# Edits to a minibinder against a Thiomicrospira STAS domain protein

The target was a STAS domain-containing protein from Thiomicrospira, possibly represented here by a single domain. The site lay across several helices and their adjoining loops, where hydrophobic and polar side chains were interspersed.

Target sequence: MSSQVTLPENLTIHHINDHFAELKQSILSENENLVFDAGQIDSIDTSGLQMLLALVENLKSREVSFNWQNVNSTLKDNALNIGLVSQLQLQ

Starting binder, 89 residues: MSEKELKEEFEKALKELEKIKDKLPPEELNFNLLSFLKGVIVAGMADFPLPKPDEKVTEEDLREAYKNFKPYDLKIFKTLIENLKRKAQ

A model of the two together, with the target as the first chain:
Amino acid sequence: MSSQVTLPENLTIHHINDHFAELKQSILSENENLVFDAGQIDSIDTSGLQMLLALVENLKSREVSFNWQNVNSTLKDNALNIGLVSQLQLQ
Amino acid sequence: MSEKELKEEFEKALKELEKIKDKLPPEELNFNLLSFLKGVIVAGMADFPLPKPDEKVTEEDLREAYKNFKPYDLKIFKTLIENLKRKAQ
Repeated sequence: MSSQVTLPENLTIHHINDHFAELKQSILSENENLVFDAGQIDSIDTSGLQMLLALVENLKSREVSFNWQNVNSTLKDNALNIGLVSQLQLQ
Repeated sequence: MSEKELKEEFEKALKELEKIKDKLPPEELNFNLLSFLKGVIVAGMADFPLPKPDEKVTEEDLREAYKNFKPYDLKIFKTLIENLKRKAQ
């Protein structure tokens, strides 16, 4: 039984406060498997990538497994540019 | 890496930023630094007030943020500086 968390369209400096508050609550209630759905991501900047890494590190610290679905070029290319592909497990 | 080695890497990155800061459009430079600072604050201190979008990011701001770096924030900062260096050429 995996839970799905759908990531929002704009993970950027202008939107990140509200998104992090909501996403943090979503992952804190999960103690087992979690799936990030990245299919709607249309824009992402450094703040968005740092938010994703914080969510991933939280899951790792609680030993909650996670996977990605629908990873697109927007997420992958930006993760590559900042060197986070491996840490986010986006291969 | 020890805390001393991490601080030395941070200081090196600040020196590289100083070399290039005048070679970039000021608004572009500030946006990139502000986005990084918001990332540090949001990821580490979700209930902490964020800097205003129109504030100029100073070296002192970066040094204060360093006190709150998670293990990966230094890597992100160094990579950001390298990307800005490429844009400055």

All structures and changes in binding came from computation, not experiment. The binder approached the target through helices 2 and 4. Each mutant was made from, and compared with, the best design so far, called the template. Edits always refer to binder residues.

## p.Gly39Gln, p.Leu50Asn and p.Tyr72Ile

Together, p.Gly39Gln, p.Leu50Asn and p.Tyr72Ile greatly reduced predicted binding. Gly39 in helix 2 had grazed target Ser47 and Gln50, Tyr72 in helix 4 had rested on target Leu53, and loop residue Leu50 had no stable contact. The mutant could not be placed reliably. Crowding at 39 or loss of the ring at 72 were possible causes.

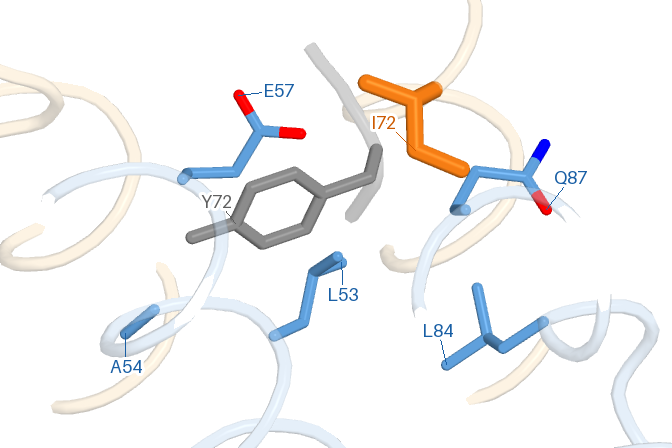
Binder edit p.Tyr72Ile near target Leu53, Ala54, Glu57, Leu84 and Gln87, with the old side chain gray, the new one orange and target residues blue. In every panel, a dashed line is a polar contact in that particular model; some don't hold up in repeat predictions, and the text doesn't count them.

## p.Phe36Met, p.Val40Thr and p.Asn83Val

The predicted effect of p.Phe36Met, p.Val40Thr and p.Asn83Val was strongly negative. In helix 2, Phe36 had lain against target Thr46 and Gln50, with Val40 brushing the latter. Asn83 in helix 4 had hydrogen-bonded to the backbone of target Asn81, which a valine side chain cannot do. No dependable complex emerged, and the edits could not be separated.

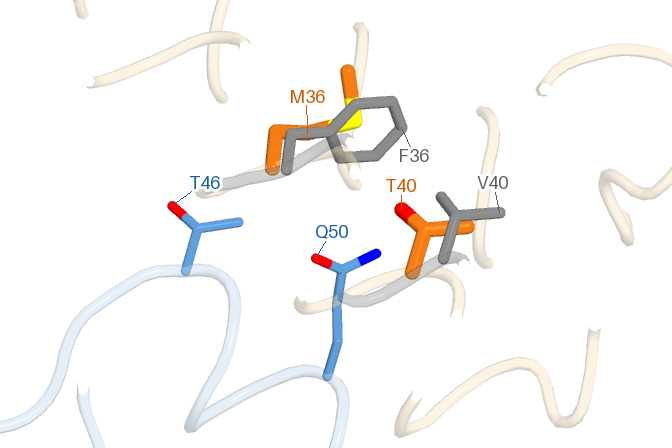
Edits p.Phe36Met and p.Val40Thr, overlaid on the earlier pose, near target Thr46 and Gln50.

## p.Glu64Lys, p.Tyr66Lys and p.Tyr72Ser

Predicted binding fell sharply with p.Glu64Lys, p.Tyr66Lys and p.Tyr72Ser, and the pose became uncertain. The helix 3 positions, 64 and 66, had no lasting target contact. Serine may have been too small to replace Tyr72 against target Leu53, although the lysines could also have disturbed the binder.

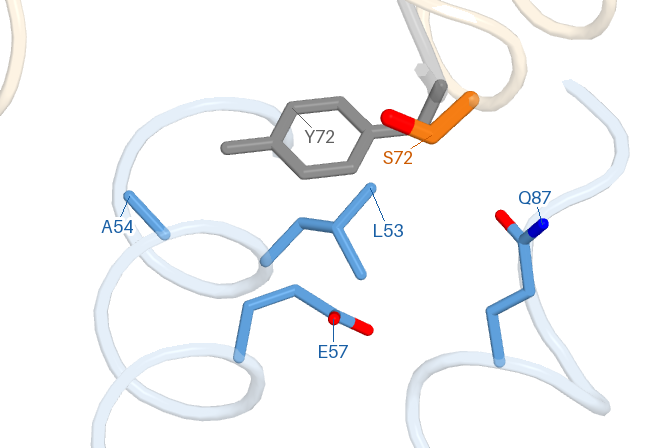
Edit p.Tyr72Ser, overlaid on the earlier pose, near target Leu53, Ala54, Glu57 and Gln87.

## p.Ser35Leu

On its own, p.Ser35Leu greatly reduced predicted binding. Ser35 in helix 2 had nestled against target Asp45, hydrogen-bonding to it and to the backbone of target Ser47. Leucine gave no reliable pose, suggesting that a branched, nonpolar side chain suited this polar spot poorly.

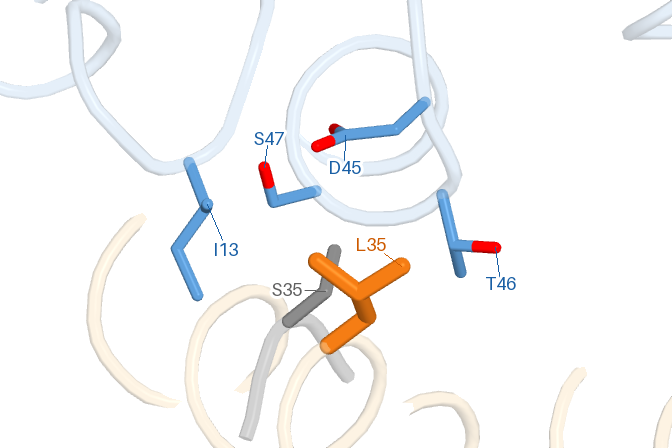
Edit p.Ser35Leu near target Ile13, Asp45, Thr46 and Ser47.

## p.Ser35Glu

With p.Ser35Glu, predicted binding was improved. Glutamate gave up the serine's hydrogen bonds but lay against target Ile13 as well as Asp45. The added packing may have helped, yet neighbouring carboxylates normally repel, so the contacts explained the gain only partly. This mutant became the template.

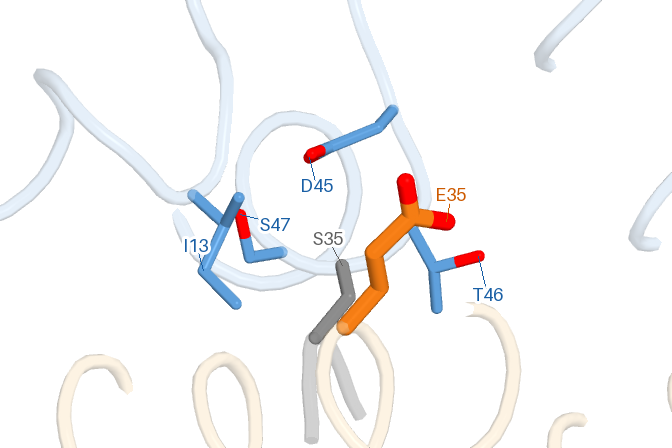
Edit p.Ser35Glu near target Ile13, Asp45, Thr46 and Ser47.

## p.Leu80Ile

The edit p.Leu80Ile had a large negative predicted effect. Leu80 in helix 4 had no persistent target contact, whereas isoleucine just reached target Thr46, and binder Phe36 lost its contact with target Gln50. Branching nearer the backbone may have shifted the packing between the binder's helices.

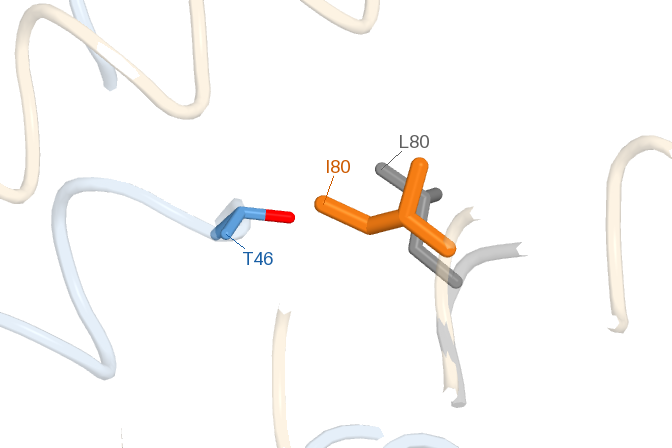
Edit p.Leu80Ile near target Thr46.

## p.Asn30Pro, p.Phe48Ile and p.Leu80Ile

Combining p.Asn30Pro, p.Phe48Ile and p.Leu80Ile left predicted binding much reduced, without a credible pose. None of the original residues had engaged the target steadily. Ile80 had already been costly alone, and proline might also have distorted helix 2.

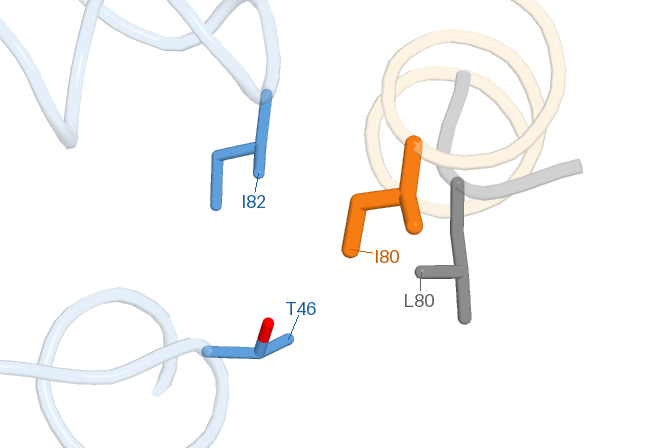
Edit p.Leu80Ile, overlaid on the earlier pose, near target Thr46 and Ile82.

## p.Lys38Arg, p.Tyr72Phe and p.Asp73Gly

For p.Lys38Arg, p.Tyr72Phe and p.Asp73Gly, the predicted effect was heavily negative. In the template, Lys38 of helix 2 had lain along target Ile13, Ile16 and Ser47 and hydrogen-bonded to Asn17. Tyr72 had met target Leu53 and Gln87, and Asp73 in helix 4 had hydrogen-bonded to target Gln50. The mutant's placement was unresolved. Glycine removed that carboxylate and tends to loosen helices, but its share of the loss was unknown.

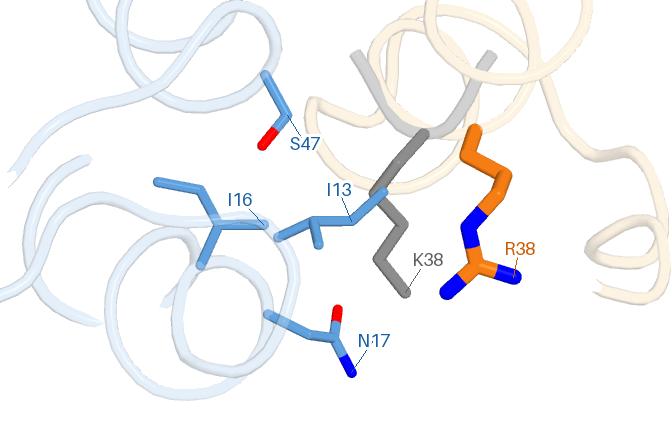
Edit p.Lys38Arg near target Ile13, Ile16, Asn17 and Ser47.

## p.Asn30Pro, p.Asp47Lys and p.Phe48Ile

A large reduction in predicted binding followed p.Asn30Pro, p.Asp47Lys and p.Phe48Ile. Neither Asn30 nor loop residues Asp47 and Phe48 had held a target contact, so contacts did not explain why no reliable complex was found. The binder's own fold may have suffered.

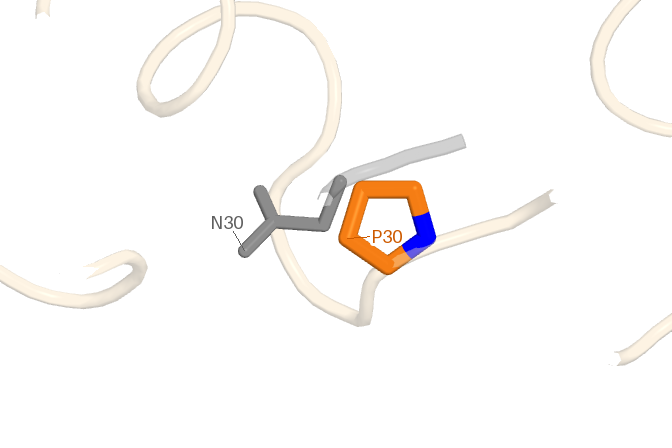
Edit p.Asn30Pro, overlaid on the earlier pose, with no target residue close enough to be drawn.

## p.Val42Tyr

Predicted binding was severely reduced by p.Val42Tyr. Val42 in helix 2 had fitted against the hydrophobic target residues Ile16 and Phe20. Tyrosine yielded no trustworthy pose, probably because its ring exceeded the available space.

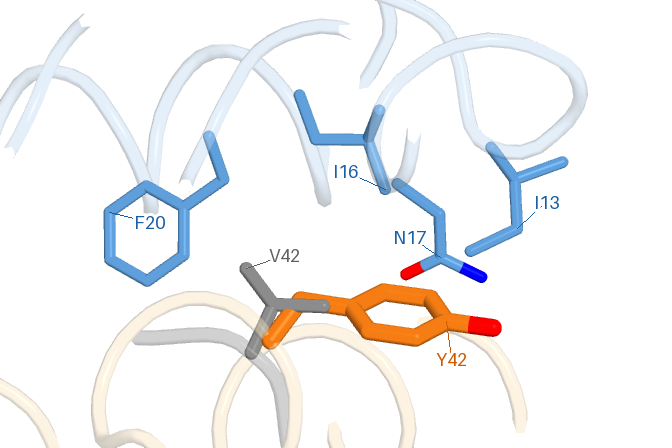
Edit p.Val42Tyr near target Ile13, Ile16, Asn17 and Phe20.

## p.Phe69Ile

The single edit p.Phe69Ile had a strongly negative predicted effect. Loop residue Phe69 had made no regular target contact, leaving the mutant's uncertain pose unexplained at the interface. The ring may have supported the binder's core.

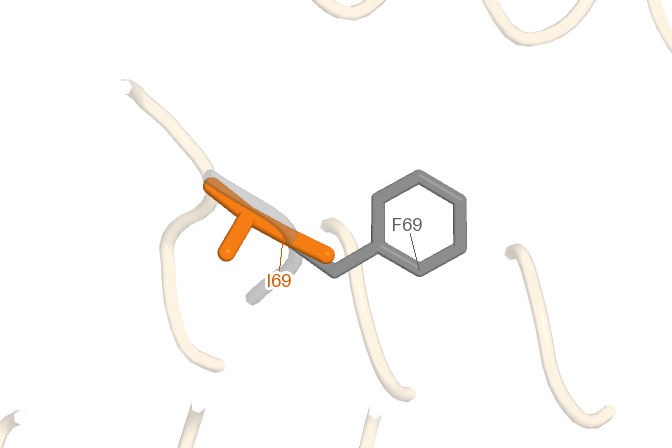
Edit p.Phe69Ile, with no target residue close enough to be drawn.

## p.Phe36Val

Under p.Phe36Val, predicted binding was far lower. The phenylalanine had covered target Thr46 and Gln50, whereas the mutant could not be positioned with confidence. Valine preserved hydrophobicity but presumably lacked the ring's reach and broad face.

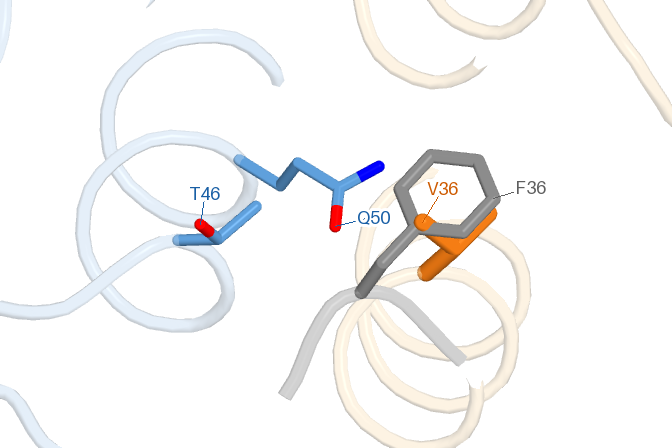
Edit p.Phe36Val near target Thr46 and Gln50.

## p.Glu35Ser, p.Phe36Ser and p.Asp73Glu

The mutant carrying p.Glu35Ser, p.Phe36Ser and p.Asp73Glu showed greatly reduced predicted binding. It replaced the glutamate beside target Ile13 and Asp45, removed the ring on target Thr46 and Gln50, and lengthened the acid bonded to Gln50. No convincing pose remained, consistent with the earlier losses whenever Phe36 was replaced, though not attributable to that edit alone.

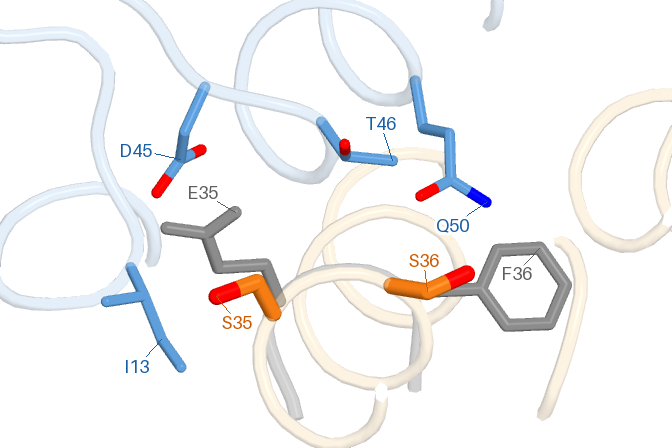
Edits p.Glu35Ser and p.Phe36Ser, overlaid on the earlier pose, near target Ile13, Asp45, Thr46 and Gln50.

## p.Phe31Tyr, p.Glu35Ser and p.Ile41Leu

Together, p.Phe31Tyr, p.Glu35Ser and p.Ile41Leu greatly improved predicted binding. All lay in helix 2. Phe31 had touched target Ile13; tyrosine kept this contact, and also met and hydrogen-bonded to target Asp45. Restoring Ser35 removed the like charge beside Asp45 and supplied hydrogen bonds to it and to the backbone of target Thr46 and Ser47. Position 41 had no stable target contact before or after.

Elsewhere, binder Val42 reached target Asn17, and binder Ile76 exchanged target Gln50 for Ile82. Hydroxyl donors around the aspartate offered a plausible explanation, although this mutant could not apportion the gain. It became the template.

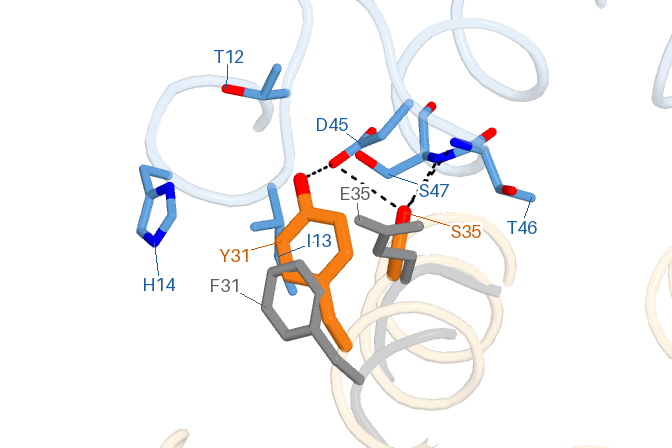
Edits p.Glu35Ser and p.Phe31Tyr near target Thr12, Ile13, His14, Asp45, Thr46 and Ser47.

## p.Tyr31Phe

The reversion p.Tyr31Phe had a large negative predicted effect. The ring stayed on target Ile13 but lost both its packing and its hydrogen bond with Asp45. Binder Ser35 also ceased to pack against Asp45, and Tyr72 left target Gln87, while Ile76 regained target Gln50. Because only a hydroxyl was removed, this mutant isolated that group's importance.

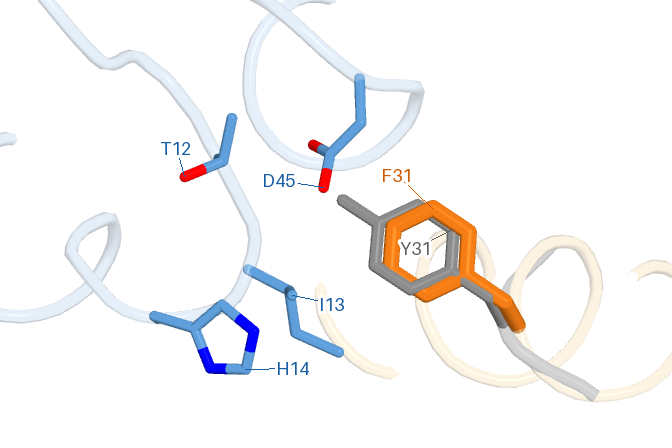
Edit p.Tyr31Phe near target Thr12, Ile13, His14 and Asp45.

## p.Tyr31Phe, p.Lys56Pro and p.Tyr72Arg

Predicted binding dropped steeply with p.Tyr31Phe, p.Lys56Pro and p.Tyr72Arg. Phe31 touched target Ile13 and Asp45 without the hydrogen bond, and loop position 56 remained uninvolved. Arg72 kept target Leu53, lost Gln87 and formed a salt bridge with Glu57. That ion pair did not rescue the mutant, but arginine could not be judged separately, since p.Tyr31Phe alone had been costly.

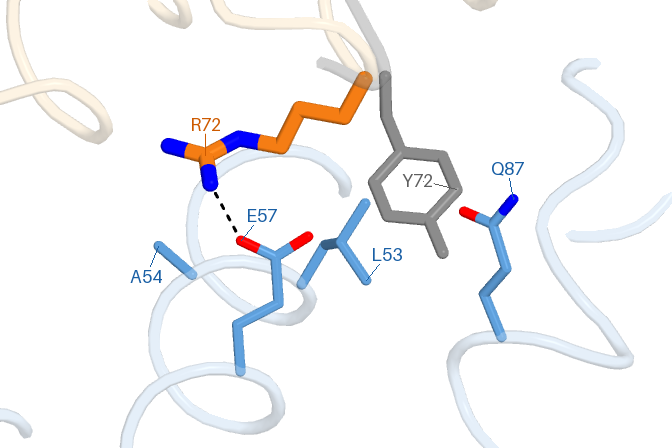
Edit p.Tyr72Arg near target Leu53, Ala54, Glu57 and Gln87.

## p.Ser35Glu, p.Lys38Ala and p.Asp73Thr

The joint predicted effect of p.Ser35Glu, p.Lys38Ala and p.Asp73Thr was strongly negative. Glu35 traded the serine's hydrogen bonds for a like charge beside target Asp45, and binder Tyr31 left Asp45 to bond with target His14. Ala38 retained target Ile13 but lost Ile16 and Ser47. Thr73 merely skimmed target Gln50, which lost its packing with binder Phe36 and instead bonded to the backbone of Phe36 and Val40. Glutamate, helpful earlier, may have conflicted with Tyr31, but was not tested alone on this template.

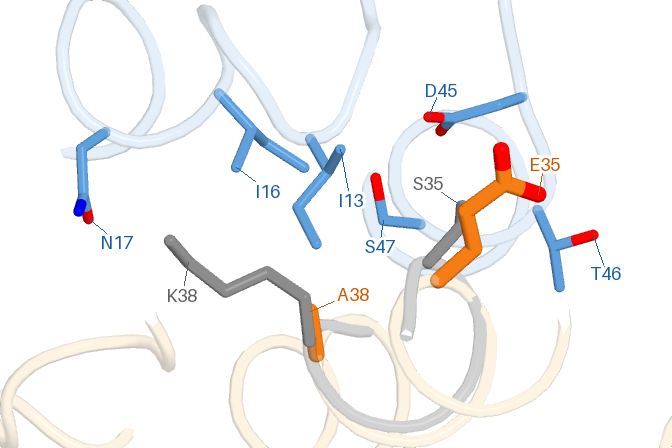
Edits p.Ser35Glu and p.Lys38Ala near target Ile13, Ile16, Asn17, Asp45, Thr46 and Ser47.

## p.Ala43Leu

The edit p.Ala43Leu reduced predicted binding by a wide margin. Ala43 in helix 2 had sat against target Gln50. Leucine additionally reached target Phe20, Met51 and Ala54, but binder Val42 lost target Ile16. The extra bulk may have wedged the helix away from its preferred seat.

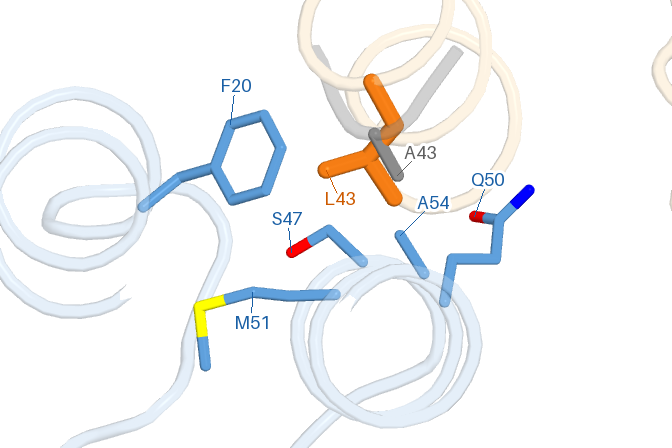
Edit p.Ala43Leu near target Phe20, Ser47, Gln50, Met51 and Ala54.

## The best design and what the target favored

The best design came from the p.Phe31Tyr, p.Glu35Ser and p.Ile41Leu mutant, and differed from the start only by Tyr31 and Leu41. Its predicted binding was greatly improved, and its interface was modelled with confidence.

Final sequence: MSEKELKEEFEKALKELEKIKDKLPPEELNYNLLSFLKGVLVAGMADFPLPKPDEKVTEEDLREAYKNFKPYDLKIFKTLIENLKRKAQ

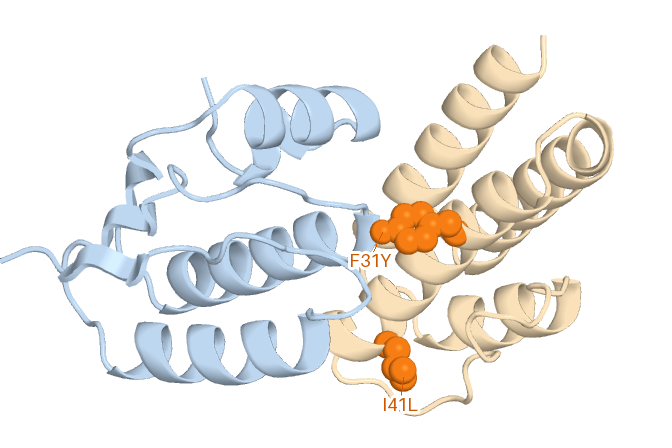
The whole final complex, with the target pale blue, the binder pale orange and side chains differing from the start as orange spheres.

The predictions favored hydroxyl donors around target Asp45. The evidence was clearest for binder Tyr31, whose ring also covered target Ile13. Serine accompanied it at 35, although glutamate had been preferred in the starting background. Along helix 2, the preferred arrangement had a large aromatic at 36 against target Thr46 and Gln50, a compact hydrophobic residue at 42 against target Ile16 and Phe20, and a small one at 43. Binder Leu34 and Lys38 added packing on target Ile13.

In helix 4, Tyr72 met target Leu53 and Gln87, while Ile76 and Thr79 covered target Ile82, with Ile76 also reaching Leu84. Binder Asp73 hydrogen-bonded to target Gln50, and Lys75 and Asn83 to the backbone of target Gly83 and Asn81, respectively. None of these was edited alone, so their individual value remained uncertain.

The predictions disfavored removing the hydroxyl at 31, placing leucine at 35, shrinking 36 and enlarging 42 or 43, even when bulk added contacts. They also favored retaining Phe69 and Leu80, where apparently mild edits were costly despite neither residue steadily touching the target.